Fitting an antibody to an Asgard helix-turn-helix protein

Let us begin with a proline, the residue whose side chain loops back onto its own backbone. This one sits in a helix of our target, an HTH hxlR-type domain-containing protein from the Asgard group, beside a phenylalanine and close to two arginines. Our binder is an antibody Fv. Every structure here is a prediction, and every verdict on binding comes from scoring the modelled interface, with nothing measured.

The target sequence: MMKRWEHIFDCLSTKGVFRIIIYLAREENPVNFSQIDKNIPSIGKQAINTATLCLILNGLVEEKREPKHNQRLLCLTPFGRRIGQYLLGLLEIQE

The starting antibody: VH: QVQLQQSGAELVKPGASVKISCKASGYTFTSSYMNWVKQRPGKGLEWIGQIHAGIGSTNYNGKFKGKATLTADKSSSTAYMQFSSLTSEDSAVYFCAREPYYDGPEDGYWGQGTTLTVSS VL: DIQMTQTTSSLSASLGDRVSISCRASQDIFGVLNWYQQKPDGTVKLLIHYAEKLHSGVPSRFSGSGFGTDYSLTITNLEQEDIATYFCQQMKQYPYTFGAGTKLEIK

Co-folded model of the target and the binder:
Amino acid sequence: MMKRWEHIFDCLSTKGVFRIIIYLAREENPVNFSQIDKNIPSIGKQAINTATLCLILNGLVEEKREPKHNQRLLCLTPFGRRIGQYLLGLLEIQE
Amino acid sequence: QVQLQQSGAELVKPGASVKISCKASGYTFTSSYMNWVKQRPGKGLEWIGQIHAGIGSTNYNGKFKGKATLTADKSSSTAYMQFSSLTSEDSAVYFCAREPYYDGPEDGYWGQGTTLTVSS
Amino acid sequence: DIQMTQTTSSLSASLGDRVSISCRASQDIFGVLNWYQQKPDGTVKLLIHYAEKLHSGVPSRFSGSGFGTDYSLTITNLEQEDIATYFCQQMKQYPYTFGAGTKLEIK
Repeated sequence: MMKRWEHIFDCLSTKGVFRIIIYLAREENPVNFSQIDKNIPSIGKQAINTATLCLILNGLVEEKREPKHNQRLLCLTPFGRRIGQYLLGLLEIQE
Repeated sequence: QVQLQQSGAELVKPGASVKISCKASGYTFTSSYMNWVKQRPGKGLEWIGQIHAGIGSTNYNGKFKGKATLTADKSSSTAYMQFSSLTSEDSAVYFCAREPYYDGPEDGYWGQGTTLTVSS
Repeated sequence: DIQMTQTTSSLSASLGDRVSISCRASQDIFGVLNWYQQKPDGTVKLLIHYAEKLHSGVPSRFSGSGFGTDYSLTITNLEQEDIATYFCQQMKQYPYTFGAGTKLEIK
């Protein structure tokens, strides 16, 4: 039990992961890397790559290939959506 | 109002192919996965796979990979499942179901089912 | 693959009763579990999403709970229309898998 959560905790602690999950949780359609970079510019491209990799490896994000241009598209899995629900709930906490 | 209307019952011979349709209405067809599920009498439910109607990407249960082919037609809001090389093991009721991804009132609806009978 | 086990295949209860249907996953699914109702005519409806979230239009006498590997669906104030088979499904990882179902009958 603890070992399964250790990889998820490490991933959630990675720069930009929380913000990427929140962004994806609010998007109706899959998004590409450029959309993430444009909408969360403070993260930086290297950090987006690292965060995306850990999200995919932990089953929180799914990568798809857009057929026409073979473009990399990203969306939350049902598991990632569940995590996003908890994270969105944190944004509603009052002082 | 969400509706998933499936094509009618099929009676086919072993070795044939069949294509089952699922016409969606009442929601944005291209925004979600459509799932396909098999139910045999007295047996449980088996997930066949899914297709994202907007971009056409698919995920298959390994048991059905090579057996089932999932497609979607955006212009008619219709998902399709095609089976090939049918055997008596394929006789079942088949459902399409919208994935309950967004936790909204439009999610999680199932079609009425399509009965497939493979008989010699 | 994640196995989903519903050990009770059928359950008999009286109108007005409280019943609980169990579902166990072979590994932690982190609450990514749905409950479905299949009526005798074959129609299927989503009852509960993410183990505990009541789907729109579902009566409040239905509730879900659990985390980890052990989950339950509870029906209070049982009504005649609740005669159905109830399935759990995990969506934590592919392939998505269902329990074998629990048939509820009113005596």

Numbering is sequential along each chain. Antibody residues carry VH or VL, and unlabelled residues belong to the target.

Our proline is Pro78. At the outset, VL Val32, VL Tyr50, VL Met91 and VH Tyr101 gather around it. VL Phe30 lies against Arg4, Trp5, Ile8 and Phe79, while CDR-H2 reaches the loop residue Pro30 and the strand residues Glu62, Lys64 and Leu73. Each step mutates the running best and is compared with it.

We open with VL p.Tyr50Lys/p.Tyr96Phe, which is expected to reduce affinity sharply. VL Tyr50, in CDR-L2, hydrogen-bonds to the Pro78 backbone and rests against Pro78, Arg81, Arg82 and Gln85, whereas VL Tyr96 only grazes Pro78. The mutant has no reliable pose. A lysine facing two arginines is the likelier culprit, though the pair is not separated.

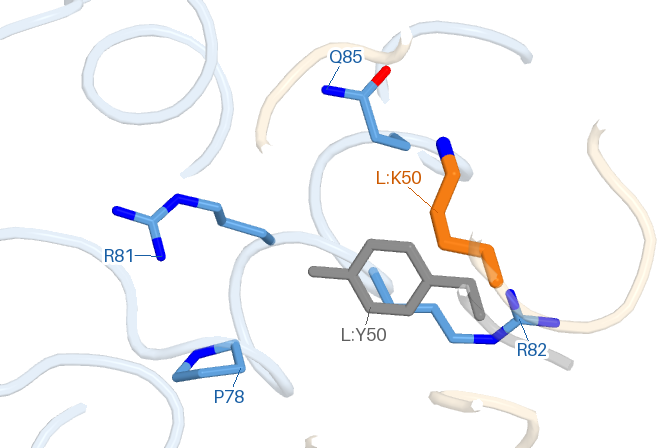
VL p.Tyr50Lys beside Pro78, Arg81, Arg82 and Gln85, with the old side chain gray, the new one orange and target residues blue. In every panel, a dashed line is a polar contact in that particular model; some don't hold up in repeat predictions, and the text doesn't count them.

With VL p.Phe30Leu, in CDR-L1, predicted affinity is essentially unchanged. Leucine keeps Arg4 and Phe79 but gives up Trp5 and Ile8. New contacts elsewhere, including a salt bridge from VH Glu99 to Arg81, may compensate. We keep the phenylalanine.

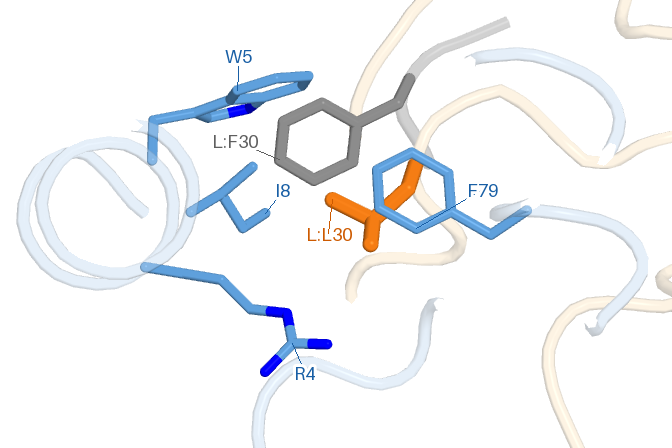
VL p.Phe30Leu with Arg4, Trp5, Ile8 and Phe79.

VH p.His52Tyr/VL p.Lys92Phe is likewise expected to leave affinity about level. The tyrosine retains the histidine's contact with Pro30 and adds a hydrogen bond to the Glu28 backbone. The phenylalanine stays on Phe79 and also reaches Arg4, while framework VL Phe67 leaves Trp5. Extra contacts need not bring a net gain, and neither mutation is kept.

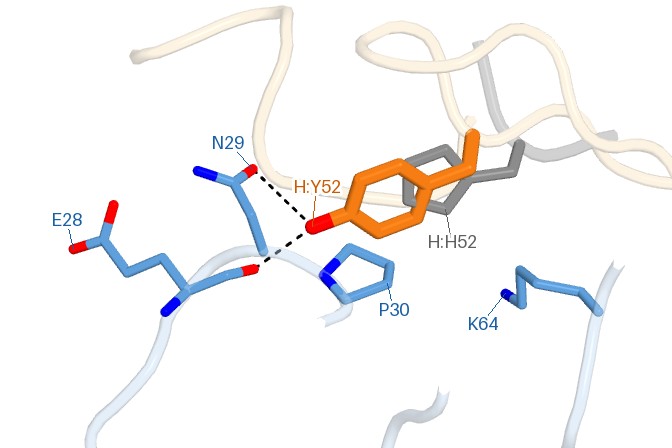
VH p.His52Tyr with Glu28, Asn29, Pro30 and Lys64.

Next, VH p.Ala53Val/p.Asp107Glu is expected to enhance affinity. Neither position, in CDR-H2 and CDR-H3 respectively, holds a steady contact with the target before or after, and VL Phe67 loses its contact with Trp5. The contacts do not explain this result, although a change in loop shape is conceivable. Both mutations enter the running best.

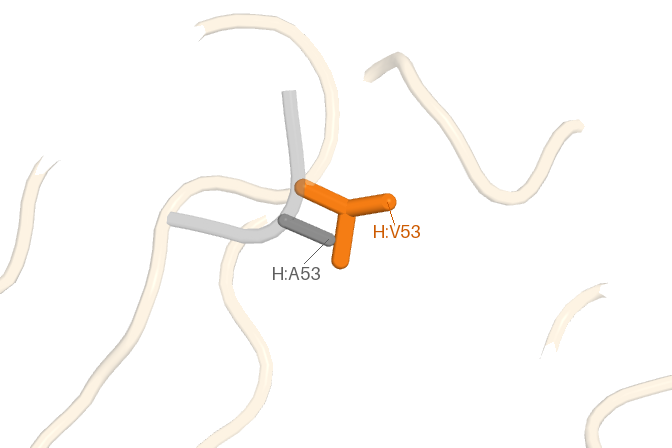
VH p.Ala53Val, with no target residue near enough to draw.

For VH p.Gly104Thr, we expect greatly reduced affinity. This CDR-H3 glycine has no lasting contact with the target, and threonine merely brushes Glu28. Glycine permits backbone angles that a branched residue resists, so the loop may need that freedom. The glycine stays.

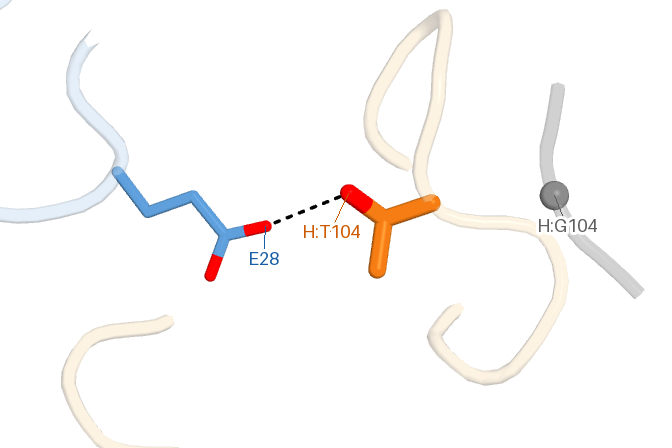
VH p.Gly104Thr near Glu28.

VL p.Tyr50Ser is expected to reduce affinity steeply, and is set aside. In the running best, the tyrosine bonds to the Pro78 backbone and lies against Pro78, Arg82 and Gln85. With serine, the complex cannot be modelled with confidence. Serine has a hydroxyl but little reach, and neither it nor the earlier lysine offers a flat ring, which suggests that the ring matters.

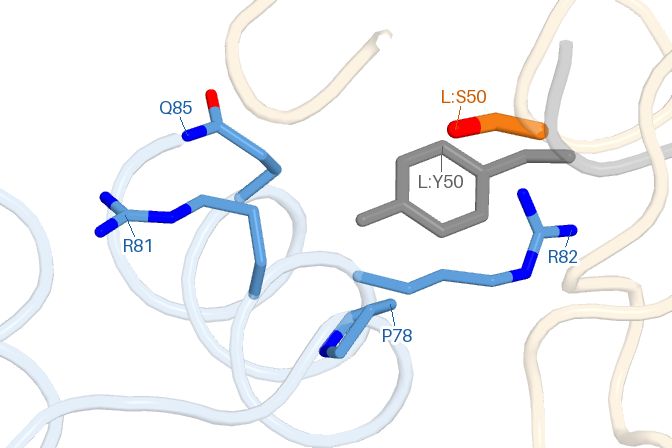
VL p.Tyr50Ser with Pro78, Arg81, Arg82 and Gln85.

Now take VH p.Glu99Leu/p.Glu106Leu, expected to enhance affinity. VH Glu99 gives up a salt bridge with Arg81, VH Glu106 has no steady contact to lose, and neither leucine settles on the target. Elsewhere, VH Tyr101 shifts from Arg81 to Pro78, VH Asn59 hydrogen-bonds to Lys64, and VL Tyr50 bonds to the Arg82 backbone. Removing the two charges may let CDR-H3 sit better, though we cannot credit either alone. This becomes the running best.

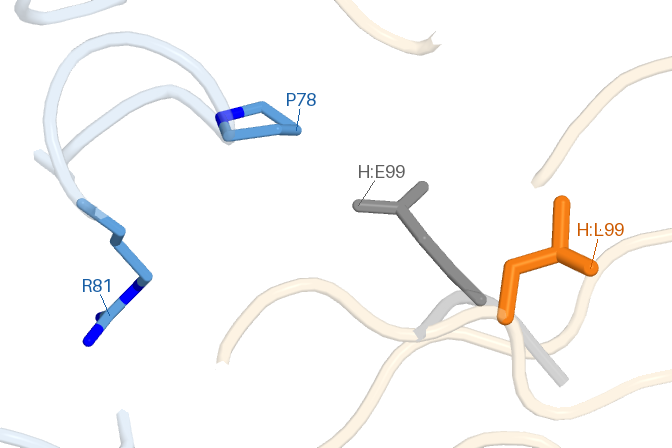
VH p.Glu99Leu with Pro78 and Arg81.

Staying in CDR-H3, VH p.Asp103Asn is expected to reduce affinity. The aspartate lightly touches Gln85, whereas asparagine skims Ala25, Glu28 and Arg81. VL Phe30 loses Arg4 and Ile8, and VL Tyr50 loses its bond to the Arg82 backbone. Perhaps the negative charge helps position the loop near the arginines. We retain the aspartate.

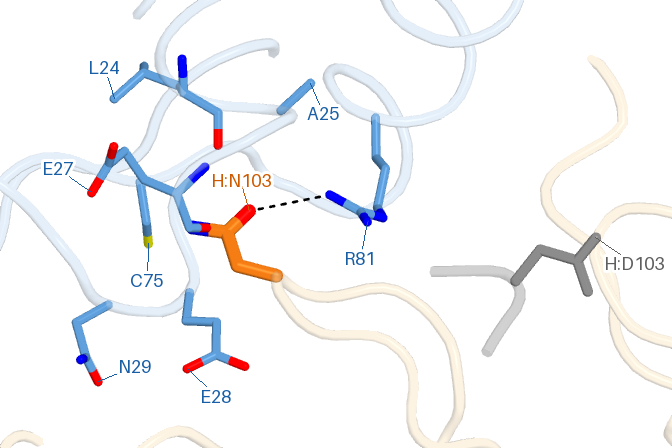
VH p.Asp103Asn, with the old binder laid onto the new pose, near Ala25, Glu28, Asn29 and Arg81.

A large reduction in affinity is expected from VH p.Ile55Glu/p.Ser57Glu. In CDR-H2, the isoleucine nestles against Pro30, Lys64 and Leu73, and the serine also meets Lys64. The double mutant finds no dependable pose and is dropped. Glutamates might seem suited to a lysine, but they would put charge on a partly nonpolar patch, with Glu62 and Glu66 nearby.

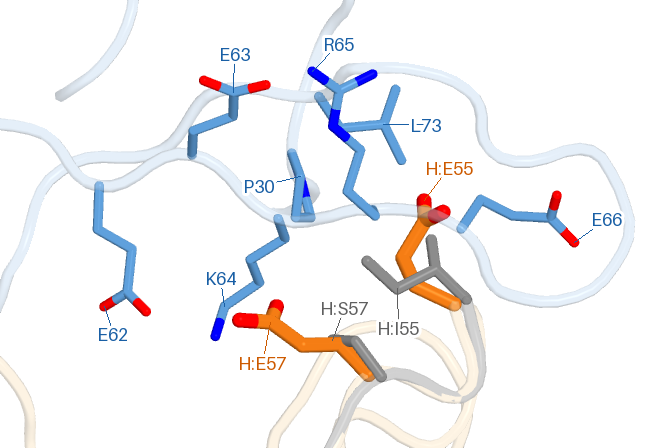
VH p.Ile55Glu/p.Ser57Glu laid onto the earlier pose, with Pro30, Glu62, Lys64, Glu66 and Leu73.

VH p.Ser57Thr/VL p.Asp28Lys, too, is expected to reduce affinity severely. The serine rests on Lys64, and the CDR-L1 aspartate sits at the fringe of Met2, Arg4 and Trp5. No trustworthy pose emerges for the mutant. Threonine could crowd the strand, or lysine could repel Arg4, and we cannot tell which. Neither goes forward.

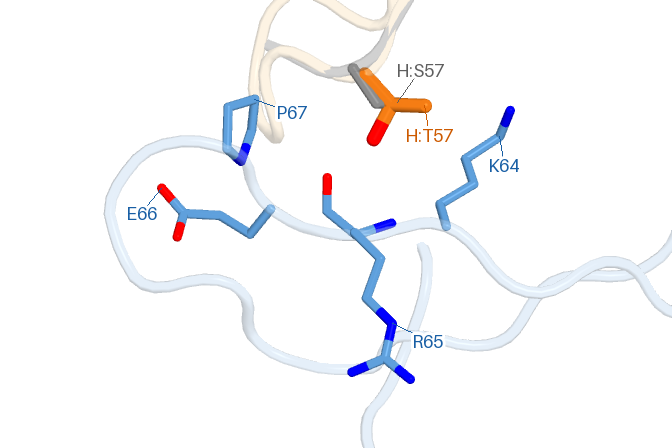
VH p.Ser57Thr laid onto the earlier pose, with Lys64, Arg65, Glu66 and Pro67.

After VH p.Gly56Asn/p.Tyr101Leu, expected affinity hardly moves. Asparagine makes firmer contact with Pro67 than glycine does, and leucine takes over the tyrosine's place on Pro78 while adding Arg81. VH Ser57 slips off Lys64. Nonpolar bulk may suffice on this side of the proline, but the running best stands.

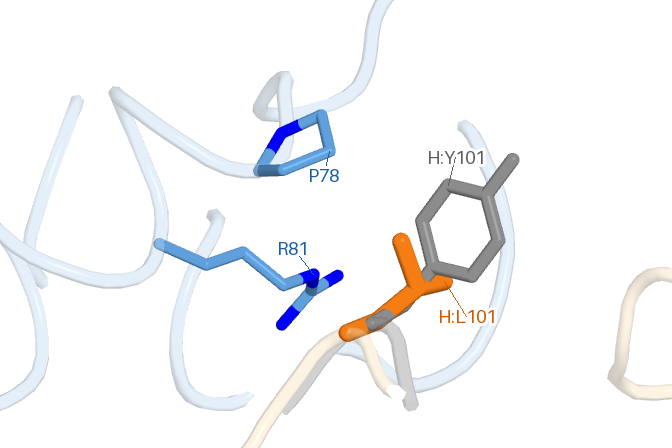
VH p.Tyr101Leu with Pro78 and Arg81.

Back in CDR-L1, VL p.Phe30Val/p.Val32Ser is expected to reduce affinity drastically. The phenylalanine spans Arg4, Trp5, Ile8 and Phe79, and the valine covers Pro78 and Phe79. With both shrunk, the model cannot place the antibody reliably. Leucine is tolerated at VL position 30 in our earlier step, but this pair probably strips away too much nonpolar surface, and we discard it.

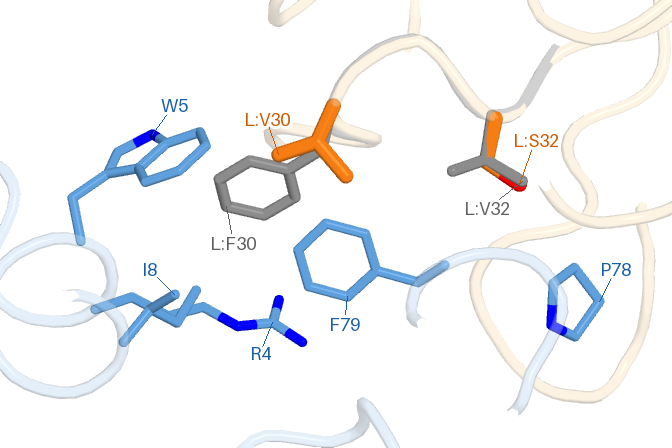
VL p.Phe30Val/p.Val32Ser laid onto the earlier pose, with Arg4, Trp5, Ile8, Pro78 and Phe79.

We expect VH p.Tyr102Leu/VL p.Phe30Leu to reduce affinity. VH Leu102 keeps the tyrosine's contact with Arg81 and adds Glu28. VL Leu30 holds Arg4, Trp5 and Phe79 but misses Ile8, and VL Lys92 comes off Phe79. The earlier neutral result for VL Leu30 casts suspicion on the VH mutation, but the background has since changed. Neither is adopted.

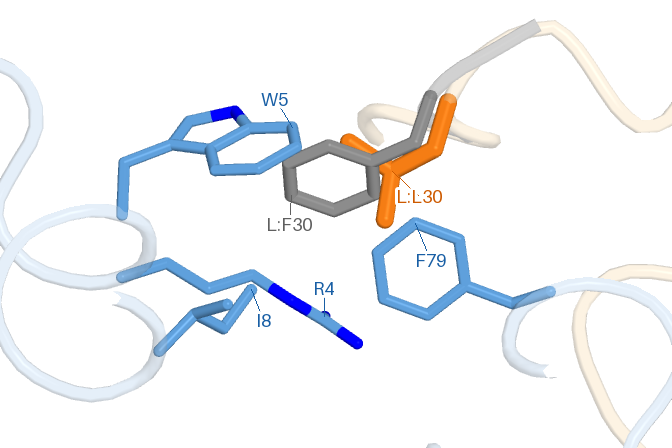
VL p.Phe30Leu with Arg4, Trp5, Ile8 and Phe79.

On its own, VL p.Met91Lys is expected to reduce affinity greatly. This CDR-L3 methionine presses on Pro78, and the lysine mutant yields no credible pose. The side chains are similar in length, so the likely cost is burying a charge against the proline ring. Methionine remains.

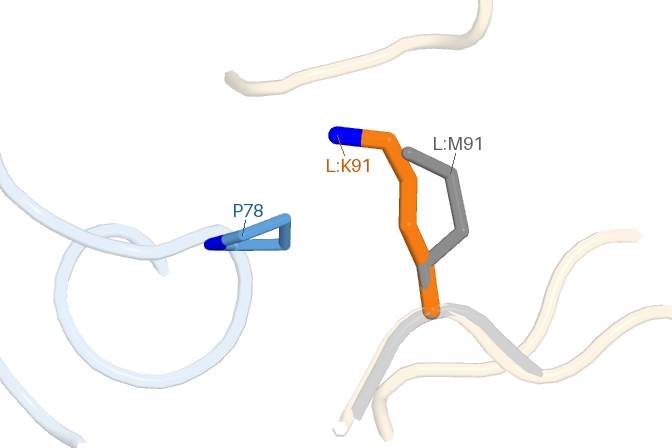
VL p.Met91Lys laid onto the earlier pose, beside Pro78.

Reduced affinity is also expected for VH p.Thr30Ile/VL p.Tyr94Phe. Either residue at VH position 30 only skirts Asn29. In CDR-L3, phenylalanine still lies against Glu62 but cannot make the tyrosine's hydrogen bond to it. The missing hydroxyl is a plausible cause, though not isolated, and we leave the pair behind.

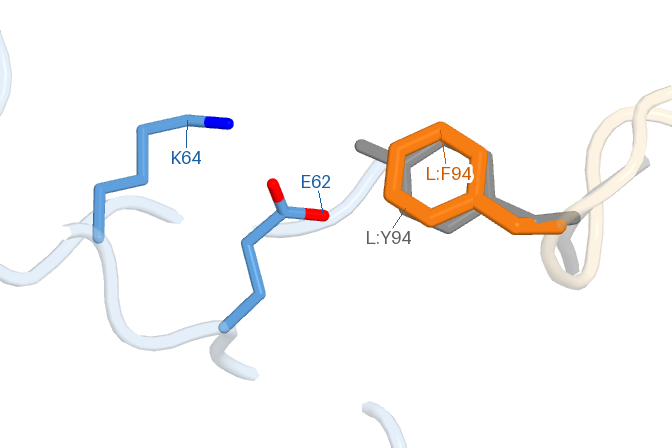
VL p.Tyr94Phe with Glu62 and Lys64.

Then comes VL p.Asp28Leu/p.Tyr94Lys, which is expected to reduce affinity. Leucine settles on Trp5, which the aspartate only grazes, and lysine replaces the tyrosine's packing and hydrogen bond with a salt bridge to Glu62. Meanwhile VL Phe30 loses Arg4, and VL Tyr50 its bond to the Arg82 backbone. The new contacts apparently fail to repay those losses, so the running best holds.

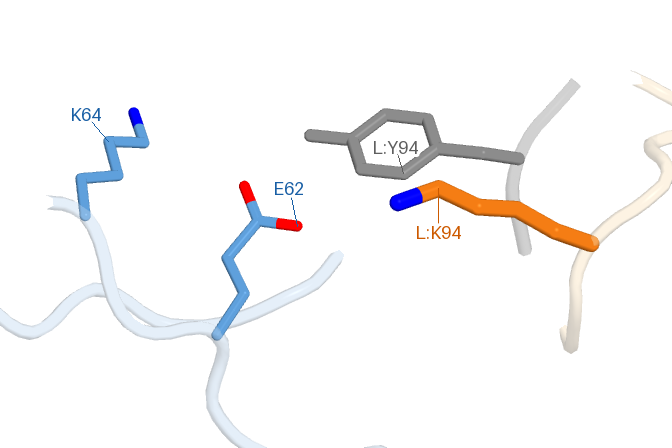
VL p.Tyr94Lys with Glu62 and Lys64.

VH p.Tyr102Gly is expected to enhance affinity. The tyrosine's contact with Arg81 disappears, and glycine scarcely reaches Gln85. However, neighbouring VH Asp103 now hydrogen-bonds to Gln85, and VL Tyr50 gains packing against Pro78. Glycine may give CDR-H3 room or flexibility that neither tyrosine nor leucine allows. We carry it forward.

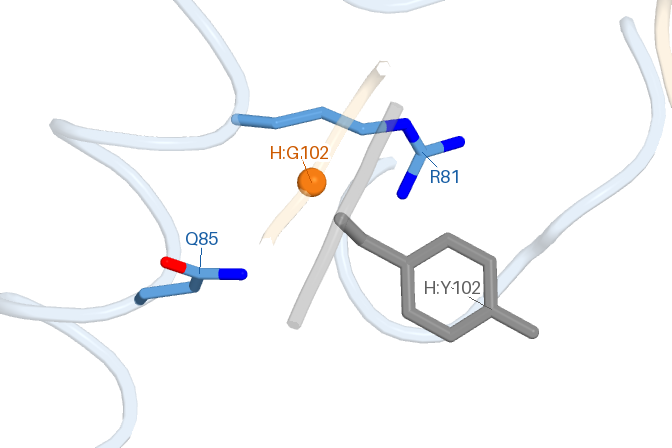
VH p.Tyr102Gly with Arg81 and Gln85.

That gives us the overall best, VH p.Ala53Val/p.Glu99Leu/p.Tyr102Gly/p.Glu106Leu/p.Asp107Glu, with VL unchanged. Its interface is confidently modelled, and it is expected to enhance affinity greatly over the start.

The final antibody: VH: QVQLQQSGAELVKPGASVKISCKASGYTFTSSYMNWVKQRPGKGLEWIGQIHVGIGSTNYNGKFKGKATLTADKSSSTAYMQFSSLTSEDSAVYFCARLPYGDGPLEGYWGQGTTLTVSS VL: DIQMTQTTSSLSASLGDRVSISCRASQDIFGVLNWYQQKPDGTVKLLIHYAEKLHSGVPSRFSGSGFGTDYSLTITNLEQEDIATYFCQQMKQYPYTFGAGTKLEIK

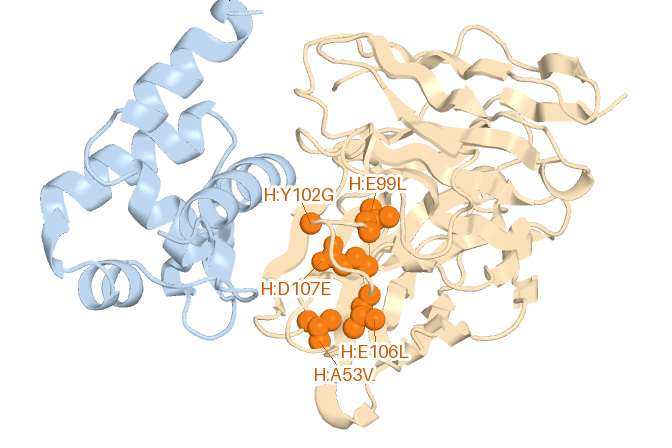
The whole final complex, with the target pale blue, the binder pale orange and the side chains that differ from the start as orange spheres.

So what does this target want? The predictions favor a nonpolar, aromatic enclosure around Pro78 and Phe79. That means tyrosine at VL 50, bonded to the proline's backbone, uncharged bulk at VL 91, and hydrophobic side chains at VL 30 and 32. Around it they favor well-placed polar partners: in the final model, VL Glu52 pairs with Arg82, VL Asp28 with Arg4, VH Asp103 with Gln85, and VL Tyr94 with Glu62 and Lys64. On the strands, they favor nonpolar VH Ile55 beside a small VH Ser57.

In CDR-H3, the predictions favor glycine at VH 102 and 104, and leucines together at VH 99 and 106. None of the retained mutations makes a steady contact of its own, so their benefit is probably indirect. What the models advise against is lysine next to Pro78, paired glutamates at VH 55 and 57, shrinking the side chains that cover Pro78 and Phe79, and assuming that an added contact means stronger predicted binding.